Target: DUF1905 domain-containing protein, from the Patescibacteria group.

Target sequence: MFIRSRSKIWLYSGDKAAWHFLTLSNVAAEKLKAAFKQPRRGWGSIPVIVQIGKSQWKTSVFPESKLGIFILPIKAKVRKVENIKHGRTVSFTIEVDRWK

Starting nanobody, numbered sequentially along the chain: QVQLQESGGGLVQAGGSLRLSCAASGSIFNIYSMGWYRQAPGKQRELVAAITNVDILYYANSVKGRFTISRDNAANTVYLQMNSLKPEDTAVYYCNVDILGGPPRFKGYWGQGTQVTVSS

Here is the predicted structure of the unmutated complex.
Amino acid sequence: MFIRSRSKIWLYSGDKAAWHFLTLSNVAAEKLKAAFKQPRRGWGSIPVIVQIGKSQWKTSVFPESKLGIFILPIKAKVRKVENIKHGRTVSFTIEVDRWK
Amino acid sequence: QVQLQESGGGLVQAGGSLRLSCAASGSIFNIYSMGWYRQAPGKQRELVAAITNVDILYYANSVKGRFTISRDNAANTVYLQMNSLKPEDTAVYYCNVDILGGPPRFKGYWGQGTQVTVSS
């Protein structure tokens, strides 16, 4: 099952390095939670396969527990290959990684 | 550190309106979400409304259609417009700001709270 979402890419500026994130829409987050089945101890990170344009890779989405939101880190290599710049809206698809 | 200054609470008749404000200052470059929680006596603190850095909105079912959250990024301020107030909205309202401190770690900051009292 492929879950589609769109998000404006946003920047986290840490002491050591900058990180780029996408945020799953509410609809996408609910679909992802349903596809991952029941949480055993609440919502931890969910292993996923992500696709943006031609790039596909395995990673995890990370929860913000108070709001039920998931954020998705994007590697620099993917951003370069897909020509993704800060502040742009990115369309992506997610699938639960069954091997995890 | 992050400091939060809340304002706009008070006493109002049922059916009335109030607007809460919360200004964030300090180490605010990585604000992920801003929002409002409330706690009535003897009850657990509950989410009222929140807005993320990419404008995703969250509302408790009990306030949908009556409350509107908004933010002013230039002032790092979040607002809660509360219309059609009911006695069950009586609570202390807390501003909450979540900052992404180190991925994927969130750090929450809370205001001191402002009392909202809705009389019959």

All structures and binding effects here were predicted by a model, and experiments might show something different.

## Step 1: P104F

The first substitution, P104F, replaced a CDR3 proline that rested against target Phe62. The predicted effect was strongly positive, and the variant became the incumbent. Phe104 kept that contact and reached target Trp19, Phe21 and Pro73. Covering this largely aromatic patch probably outweighed the loss of the nearby backbone hydrogen bonds to target Tyr12.

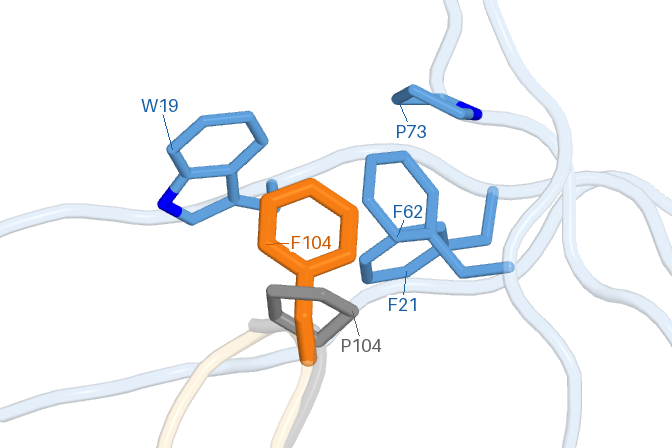
P104F beside target Trp19, Phe21, Phe62 and Pro73, with the old side chain gray, the new one orange and target residues blue. These views use one predicted model apiece and draw its polar contacts as dashes; the text goes by what most predictions agree on, which may be fewer bonds.

## Step 2: Y32R, G102D, P103A

Y32R replaced a CDR1 ring touching target Trp10, Ile69 and Ile71. G102D and P103A altered CDR3 beside target Tyr12 and Trp19. Predicted binding was weaker. Arg32 kept only Trp10, Ala103 gave up the proline's contacts, and Asp102 approached target Asp15. Lost packing and like-charge repulsion may both have contributed.

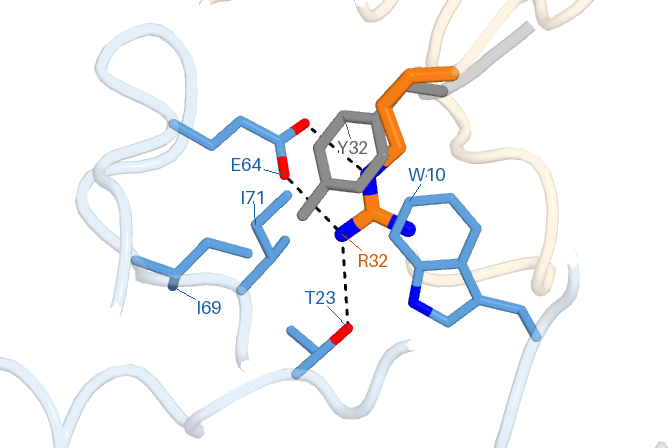
Y32R with target Trp10, Ile69 and Ile71.

## Step 3: L100M, G102A

In CDR3, L100M changed a leucine lying against target Trp10 and Tyr12, and G102A a glycine that grazed Tyr12. The pair was predicted to strengthen binding and was carried forward. Met100 also reached target Phe21, while Ala102 stayed peripheral. The longer, flexible methionine may have fitted the rings better, although it was not tested alone.

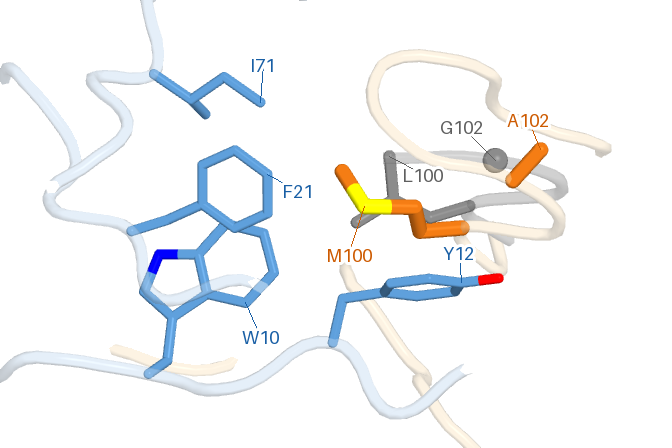
L100M and G102A with target Trp10, Tyr12 and Phe21.

## Step 4: Y32F, G101T, F106Y

Y32F removed the hydroxyl from a ring now touching target Trp10 and Glu64. G101T changed a residue whose backbone bonded to target Tyr12, and F106Y another ring on Glu64. The predicted effect was positive, and all three joined the incumbent. Phe32 added target Ile69 and Ile71, while the other two kept their contacts. A wholly nonpolar ring plausibly suited those isoleucines better.

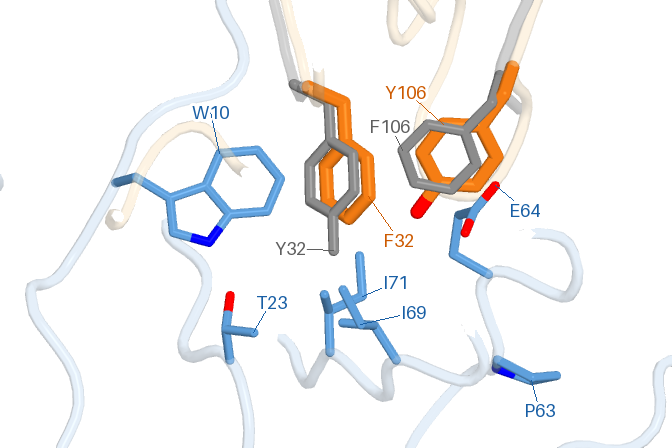
Y32F and F106Y with target Trp10, Glu64, Ile69 and Ile71.

## Step 5: T52Y, T101F, Y106H

T52Y enlarged a CDR2 residue in light contact with target Leu67 and Ile69. T101F and Y106H changed the partners of target Tyr12 and Glu64. Predicted binding was far weaker. The variant could not be placed reliably, so no contacts explained the result; crowding by the added rings was one possibility.

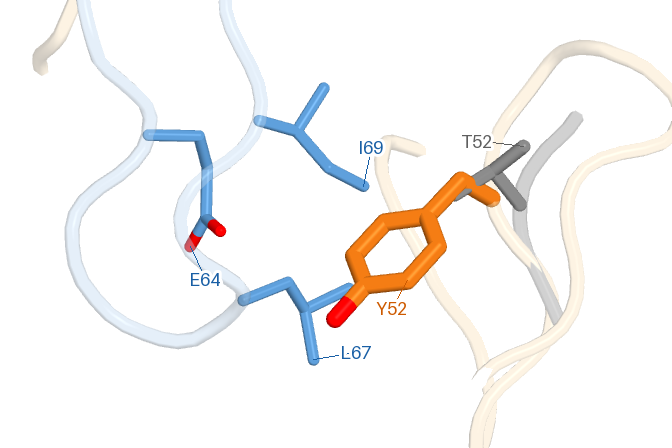
T52Y, laid onto the incumbent's pose, with target Glu64, Leu67 and Ile69.

## Step 6: N30T, N53W, I56L

N30T replaced a CDR1 asparagine that touched target Tyr12 and hydrogen-bonded to the backbone of target Ser13. N53W and I56L changed CDR2 residues on target Trp10 and Thr23. Together they were predicted to impair binding severely. Thr30 lost the hydrogen bond, Leu56 moved to target Leu67, and binder Val54 also left Thr23. Trp53 gained target Ile71, apparently too little to compensate.

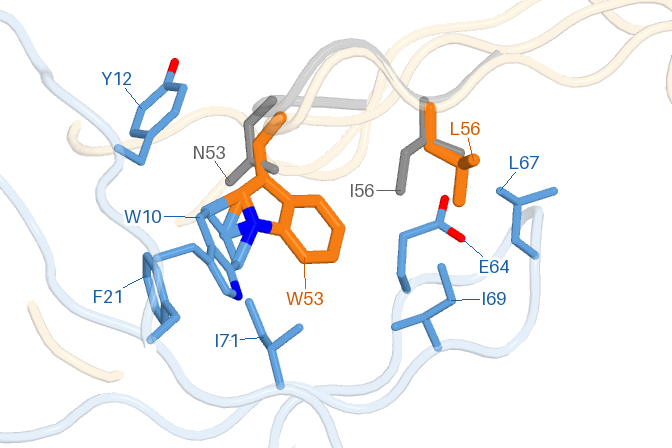
I56L and N53W with target Trp10, Leu67 and Ile71, the old binder laid onto the new pose.

## Step 7: I56H, L57T, Y106R

I56H and Y106R replaced residues touching target Thr23 and Glu64, and L57T one whose backbone bonded to target Asn26. The predicted effect was negative. Arg106 formed a salt bridge with Glu64 and His56 added target Ser25, but the Asn26 bond disappeared, as did CDR3 contacts with target Phe21 and Pro73. Those losses may have exceeded the gains.

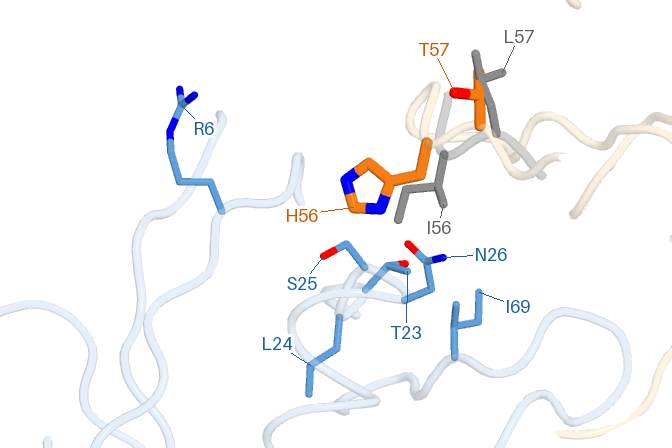
I56H and L57T with target Thr23, Ser25 and Asn26.

## Step 8: D98G, P103L, Y106R

D98G removed a CDR3 aspartate that paired with target Lys66 but sat near the like-charged target Glu64. P103L changed the proline on target Tyr12 and Trp19, and Y106R the ring on Glu64. The set was predicted to weaken binding greatly. Neither Gly98 nor Leu103 held a lasting contact, and the salt bridge from Arg106 to Glu64 seemingly could not make up for that.

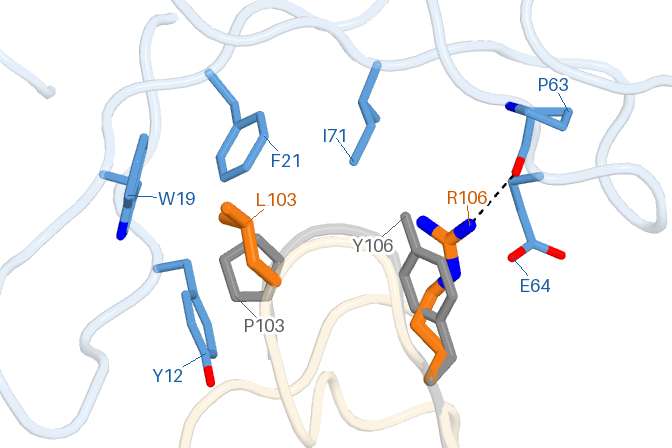
P103L and Y106R with target Tyr12, Trp19 and Glu64.

## Step 9: F32Y, D98V, Y106R

F32Y restored the hydroxyl beside target Ile69 and Ile71, while D98V and Y106R changed the partners of target Lys66 and Glu64. Predicted binding was much weaker. Arg106 again paired with Glu64, but Tyr32 lost both isoleucines and Val98 engaged nothing steadily. The change at position 32 mirrored step 4, suggesting that the hydroxyl disfavored that nonpolar contact.

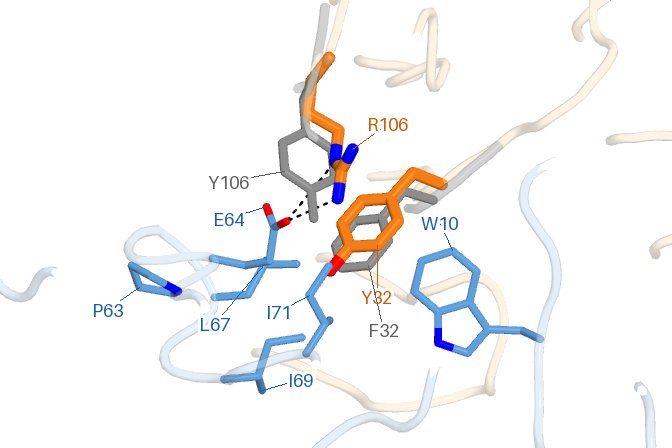
F32Y and Y106R with target Glu64, Ile69 and Ile71.

## Step 10: I56T, D98Y

I56T shortened the side chain on target Thr23, and D98Y replaced the aspartate paired with target Lys66. The two were predicted to impair binding. Thr56 only brushed target Asn26, and Tyr98 lay against Lys66 without balancing its charge. Either the lost packing or the lost salt bridge could have been responsible.

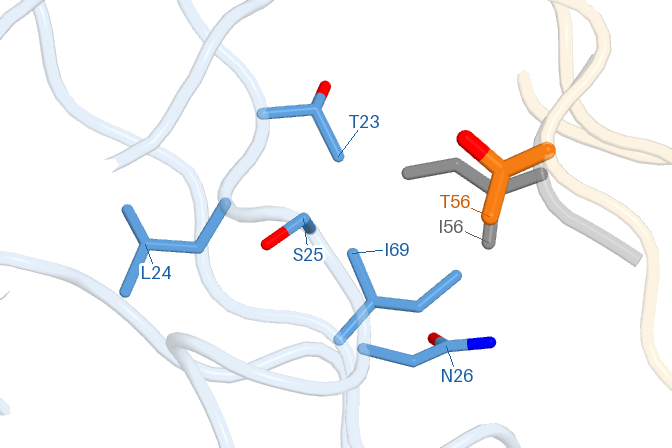
I56T with target Thr23 and Asn26.

## Step 11: N30Y, V54H, D98N

N30Y replaced the asparagine bonded to target Ser13, V54H a valine on target Lys8, Trp10 and Thr23, and D98N the acid facing target Lys66. The predicted effect was strongly negative. The new residues hydrogen-bonded to the target's Leu11 backbone, Thr23 and Glu64, respectively. These bonds probably failed to replace the lost salt bridge, Ser13 bond and Lys8 contact.

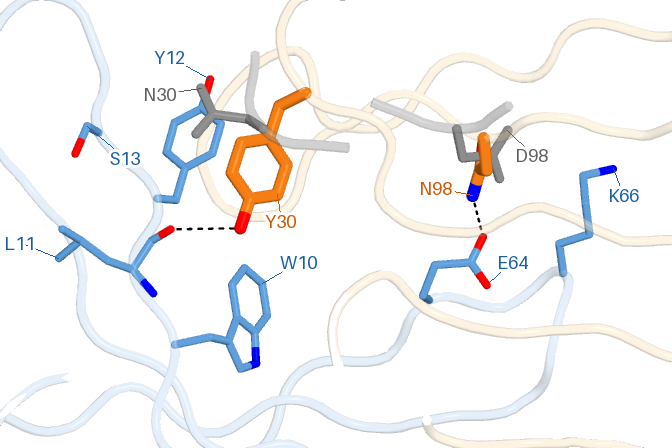
N30Y and D98N with target Leu11, Ser13, Glu64 and Lys66.

## Step 12: N53V, L57T, F104Y

N53V and L57T changed the partners of target Trp10 and Asn26, and F104Y added a hydroxyl in the patch around target Phe62. Predicted binding was weaker than the incumbent's. Val53 kept Trp10, but Thr57 lost its backbone bond and Tyr104 lost target Trp19 and Pro73. The patch may have accommodated a polar tip poorly.

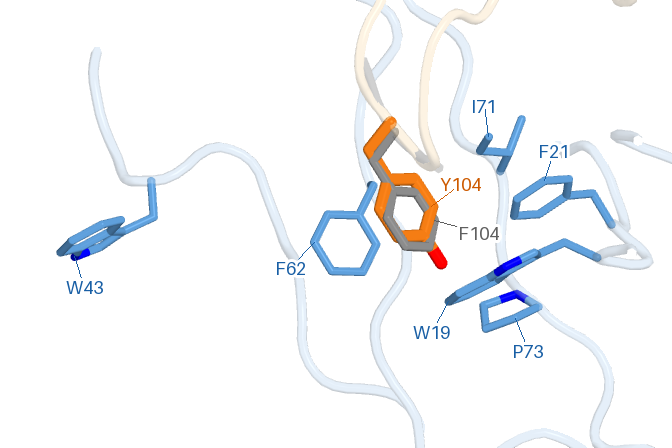
F104Y with target Trp19, Phe21, Phe62 and Pro73.

## Step 13: N53V, D98Q, Y106N

N53V, beside target Trp10, came with D98Q and Y106N, at the contacts with target Lys66 and Glu64. This combination was predicted to weaken binding sharply. Val53 again kept Trp10, whereas Gln98 and Asn106 made only glancing contacts. Letting go of the two charged target residues was the likely cost.

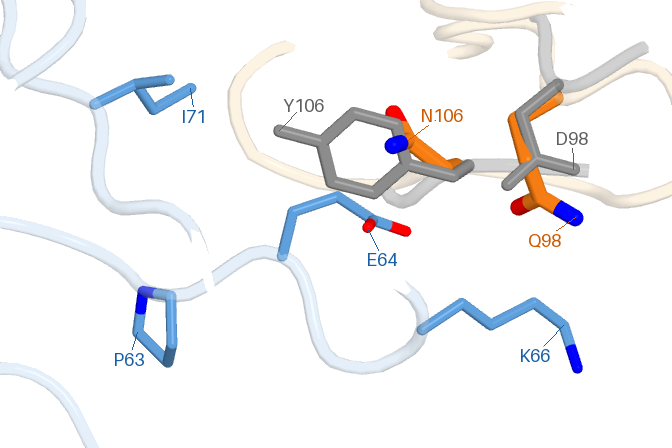
D98Q and Y106N with target Glu64 and Lys66.

## Step 14: Y58I, D98Y, G108D

Y58I replaced a CDR2 tyrosine that by now had no stable contact. D98Y removed the acid near target Glu64 and Lys66, and G108D changed a glycine that grazed Lys66. The three were predicted to improve binding and entered the incumbent.

Ile58 settled against target Leu67 and Ile69. Tyr98 hydrogen-bonded to Glu64 and lay along Lys66 and Leu67, while Asp108 took over the salt bridge. Unlike in step 10, the lysine kept an acidic partner, which may explain why D98Y fared differently here.

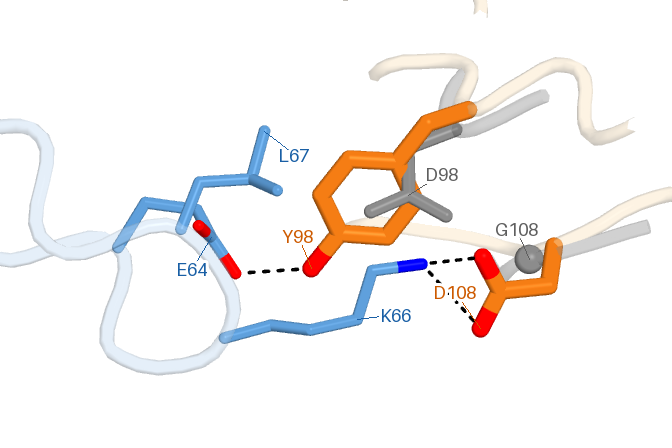
D98Y and G108D with target Glu64, Lys66 and Leu67.

## Step 15: I58V

I58V trimmed the side chain on target Leu67 and Ile69. Predicted binding was essentially unchanged, and the incumbent stayed. Val58 only skimmed both residues, while binder Leu47 gained contact with Leu67. Either that compensated, or close packing at position 58 mattered little.

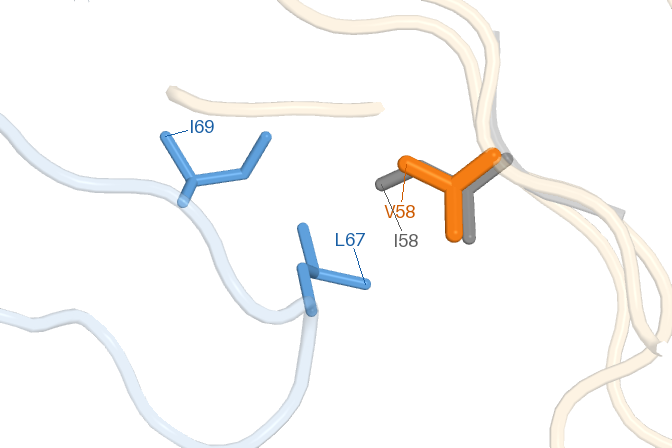
I58V with target Leu67 and Ile69.

## Step 16: P103L, F104L, Y106G

P103L and F104L changed the residues covering target Tyr12, Trp19, Phe21, Phe62 and Ile71, and Y106G removed the ring on target Glu64. The predicted effect was negative and large. Neither leucine held Trp19, and Gly106 had no lasting contact. The loop probably missed the breadth of the aromatic rings and the rigidity of proline.

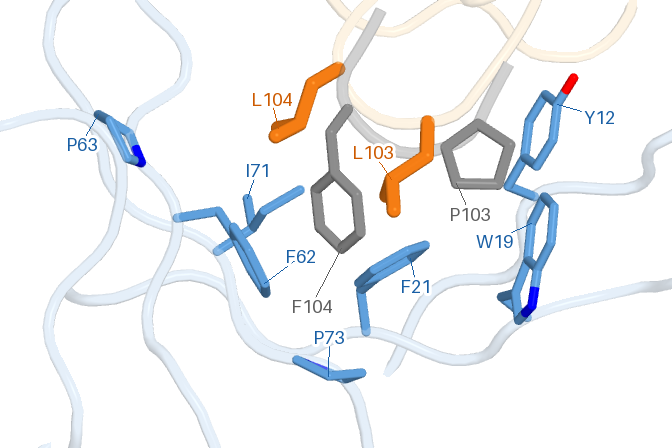
F104L and P103L with target Tyr12, Trp19, Phe21 and Phe62.

## Step 17: V54Y, M100V, F104W

V54Y enlarged the valine on target Lys8, Trp10 and Thr23. M100V shortened the side chain reaching target Phe21, and F104W enlarged the ring on target Trp19 and Phe62. Predicted binding was far weaker. No reliable pose emerged, so a size mismatch at these sites remained only a guess.

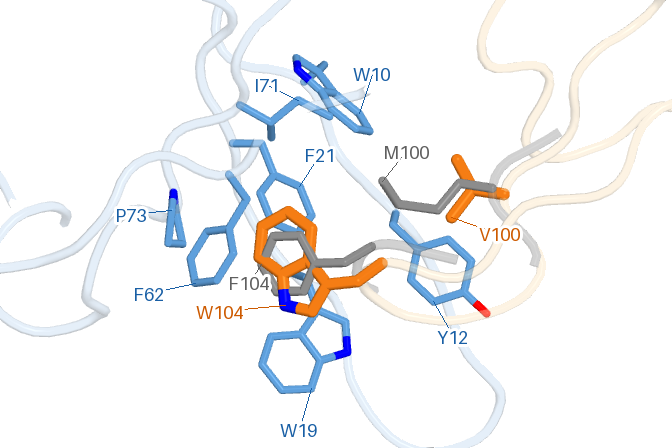
F104W and M100V with target Trp10, Trp19, Phe21 and Phe62.

## Step 18: N96D

N96D put a charge on a CDR3 residue in marginal contact with target Lys66. The predicted effect was about neutral, and the substitution was not kept. Asp96 formed a salt bridge with Lys66, perhaps redundantly, since the incumbent already supplied Asp108.

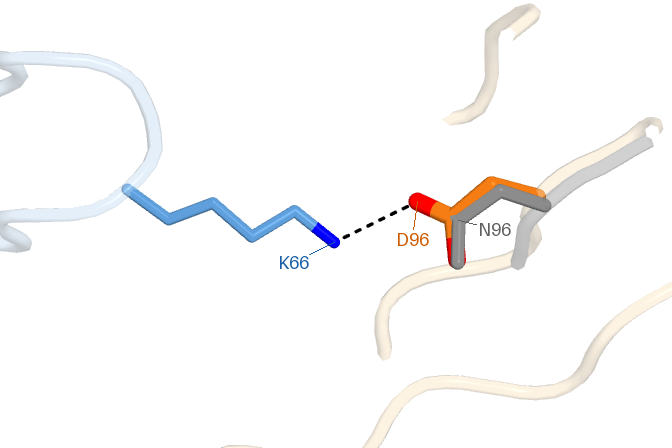
N96D with target Lys66.

## The final design and the target's preferences

The best design came from step 14, with predicted binding far stronger than the starting nanobody's. It carried Y32F, Y58I, D98Y, L100M, G101T, G102A, P104F, F106Y and G108D.

Final sequence: QVQLQESGGGLVQAGGSLRLSCAASGSIFNIFSMGWYRQAPGKQRELVAAITNVDILIYANSVKGRFTISRDNAANTVYLQMNSLKPEDTAVYYCNVYIMTAPFRYKDYWGQGTQVTVSS

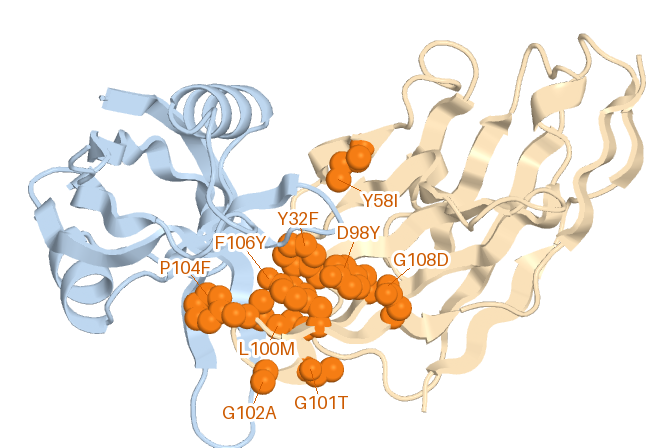
The final complex, with the target pale blue, the binder pale orange and side chains that differ from the start as orange spheres.

The predictions favored well-fitted nonpolar cover for the target's aromatic surface. Binder Phe104, on target Trp19, Phe21 and Phe62, was the only gain isolated by a single substitution. Binder Met100 and Pro103 extended that cover toward target Trp10 and Tyr12, and binder Phe32 spanned Trp10 and target Leu67, Ile69 and Ile71. At binder position 58, isoleucine and valine did about equally well.

Among polar contacts, the predictions favored an acid facing target Lys66, at binder position 98 or, with Tyr98, at 108; a second acid added nothing evident. The best design also kept an aromatic residue at 106 against target Glu64, and Asn30 bonded to the backbone of target Ser13.

The predictions disfavored variants that left Lys66 without an acidic partner, made binder positions 32 or 104 more polar, resized Phe104, replaced Pro103 or Ile56, or put bulky rings at 52 to 54. No variant with Arg106 came out ahead, despite its salt bridge. These cautions all came from combined substitutions, so their individual costs remained uncertain.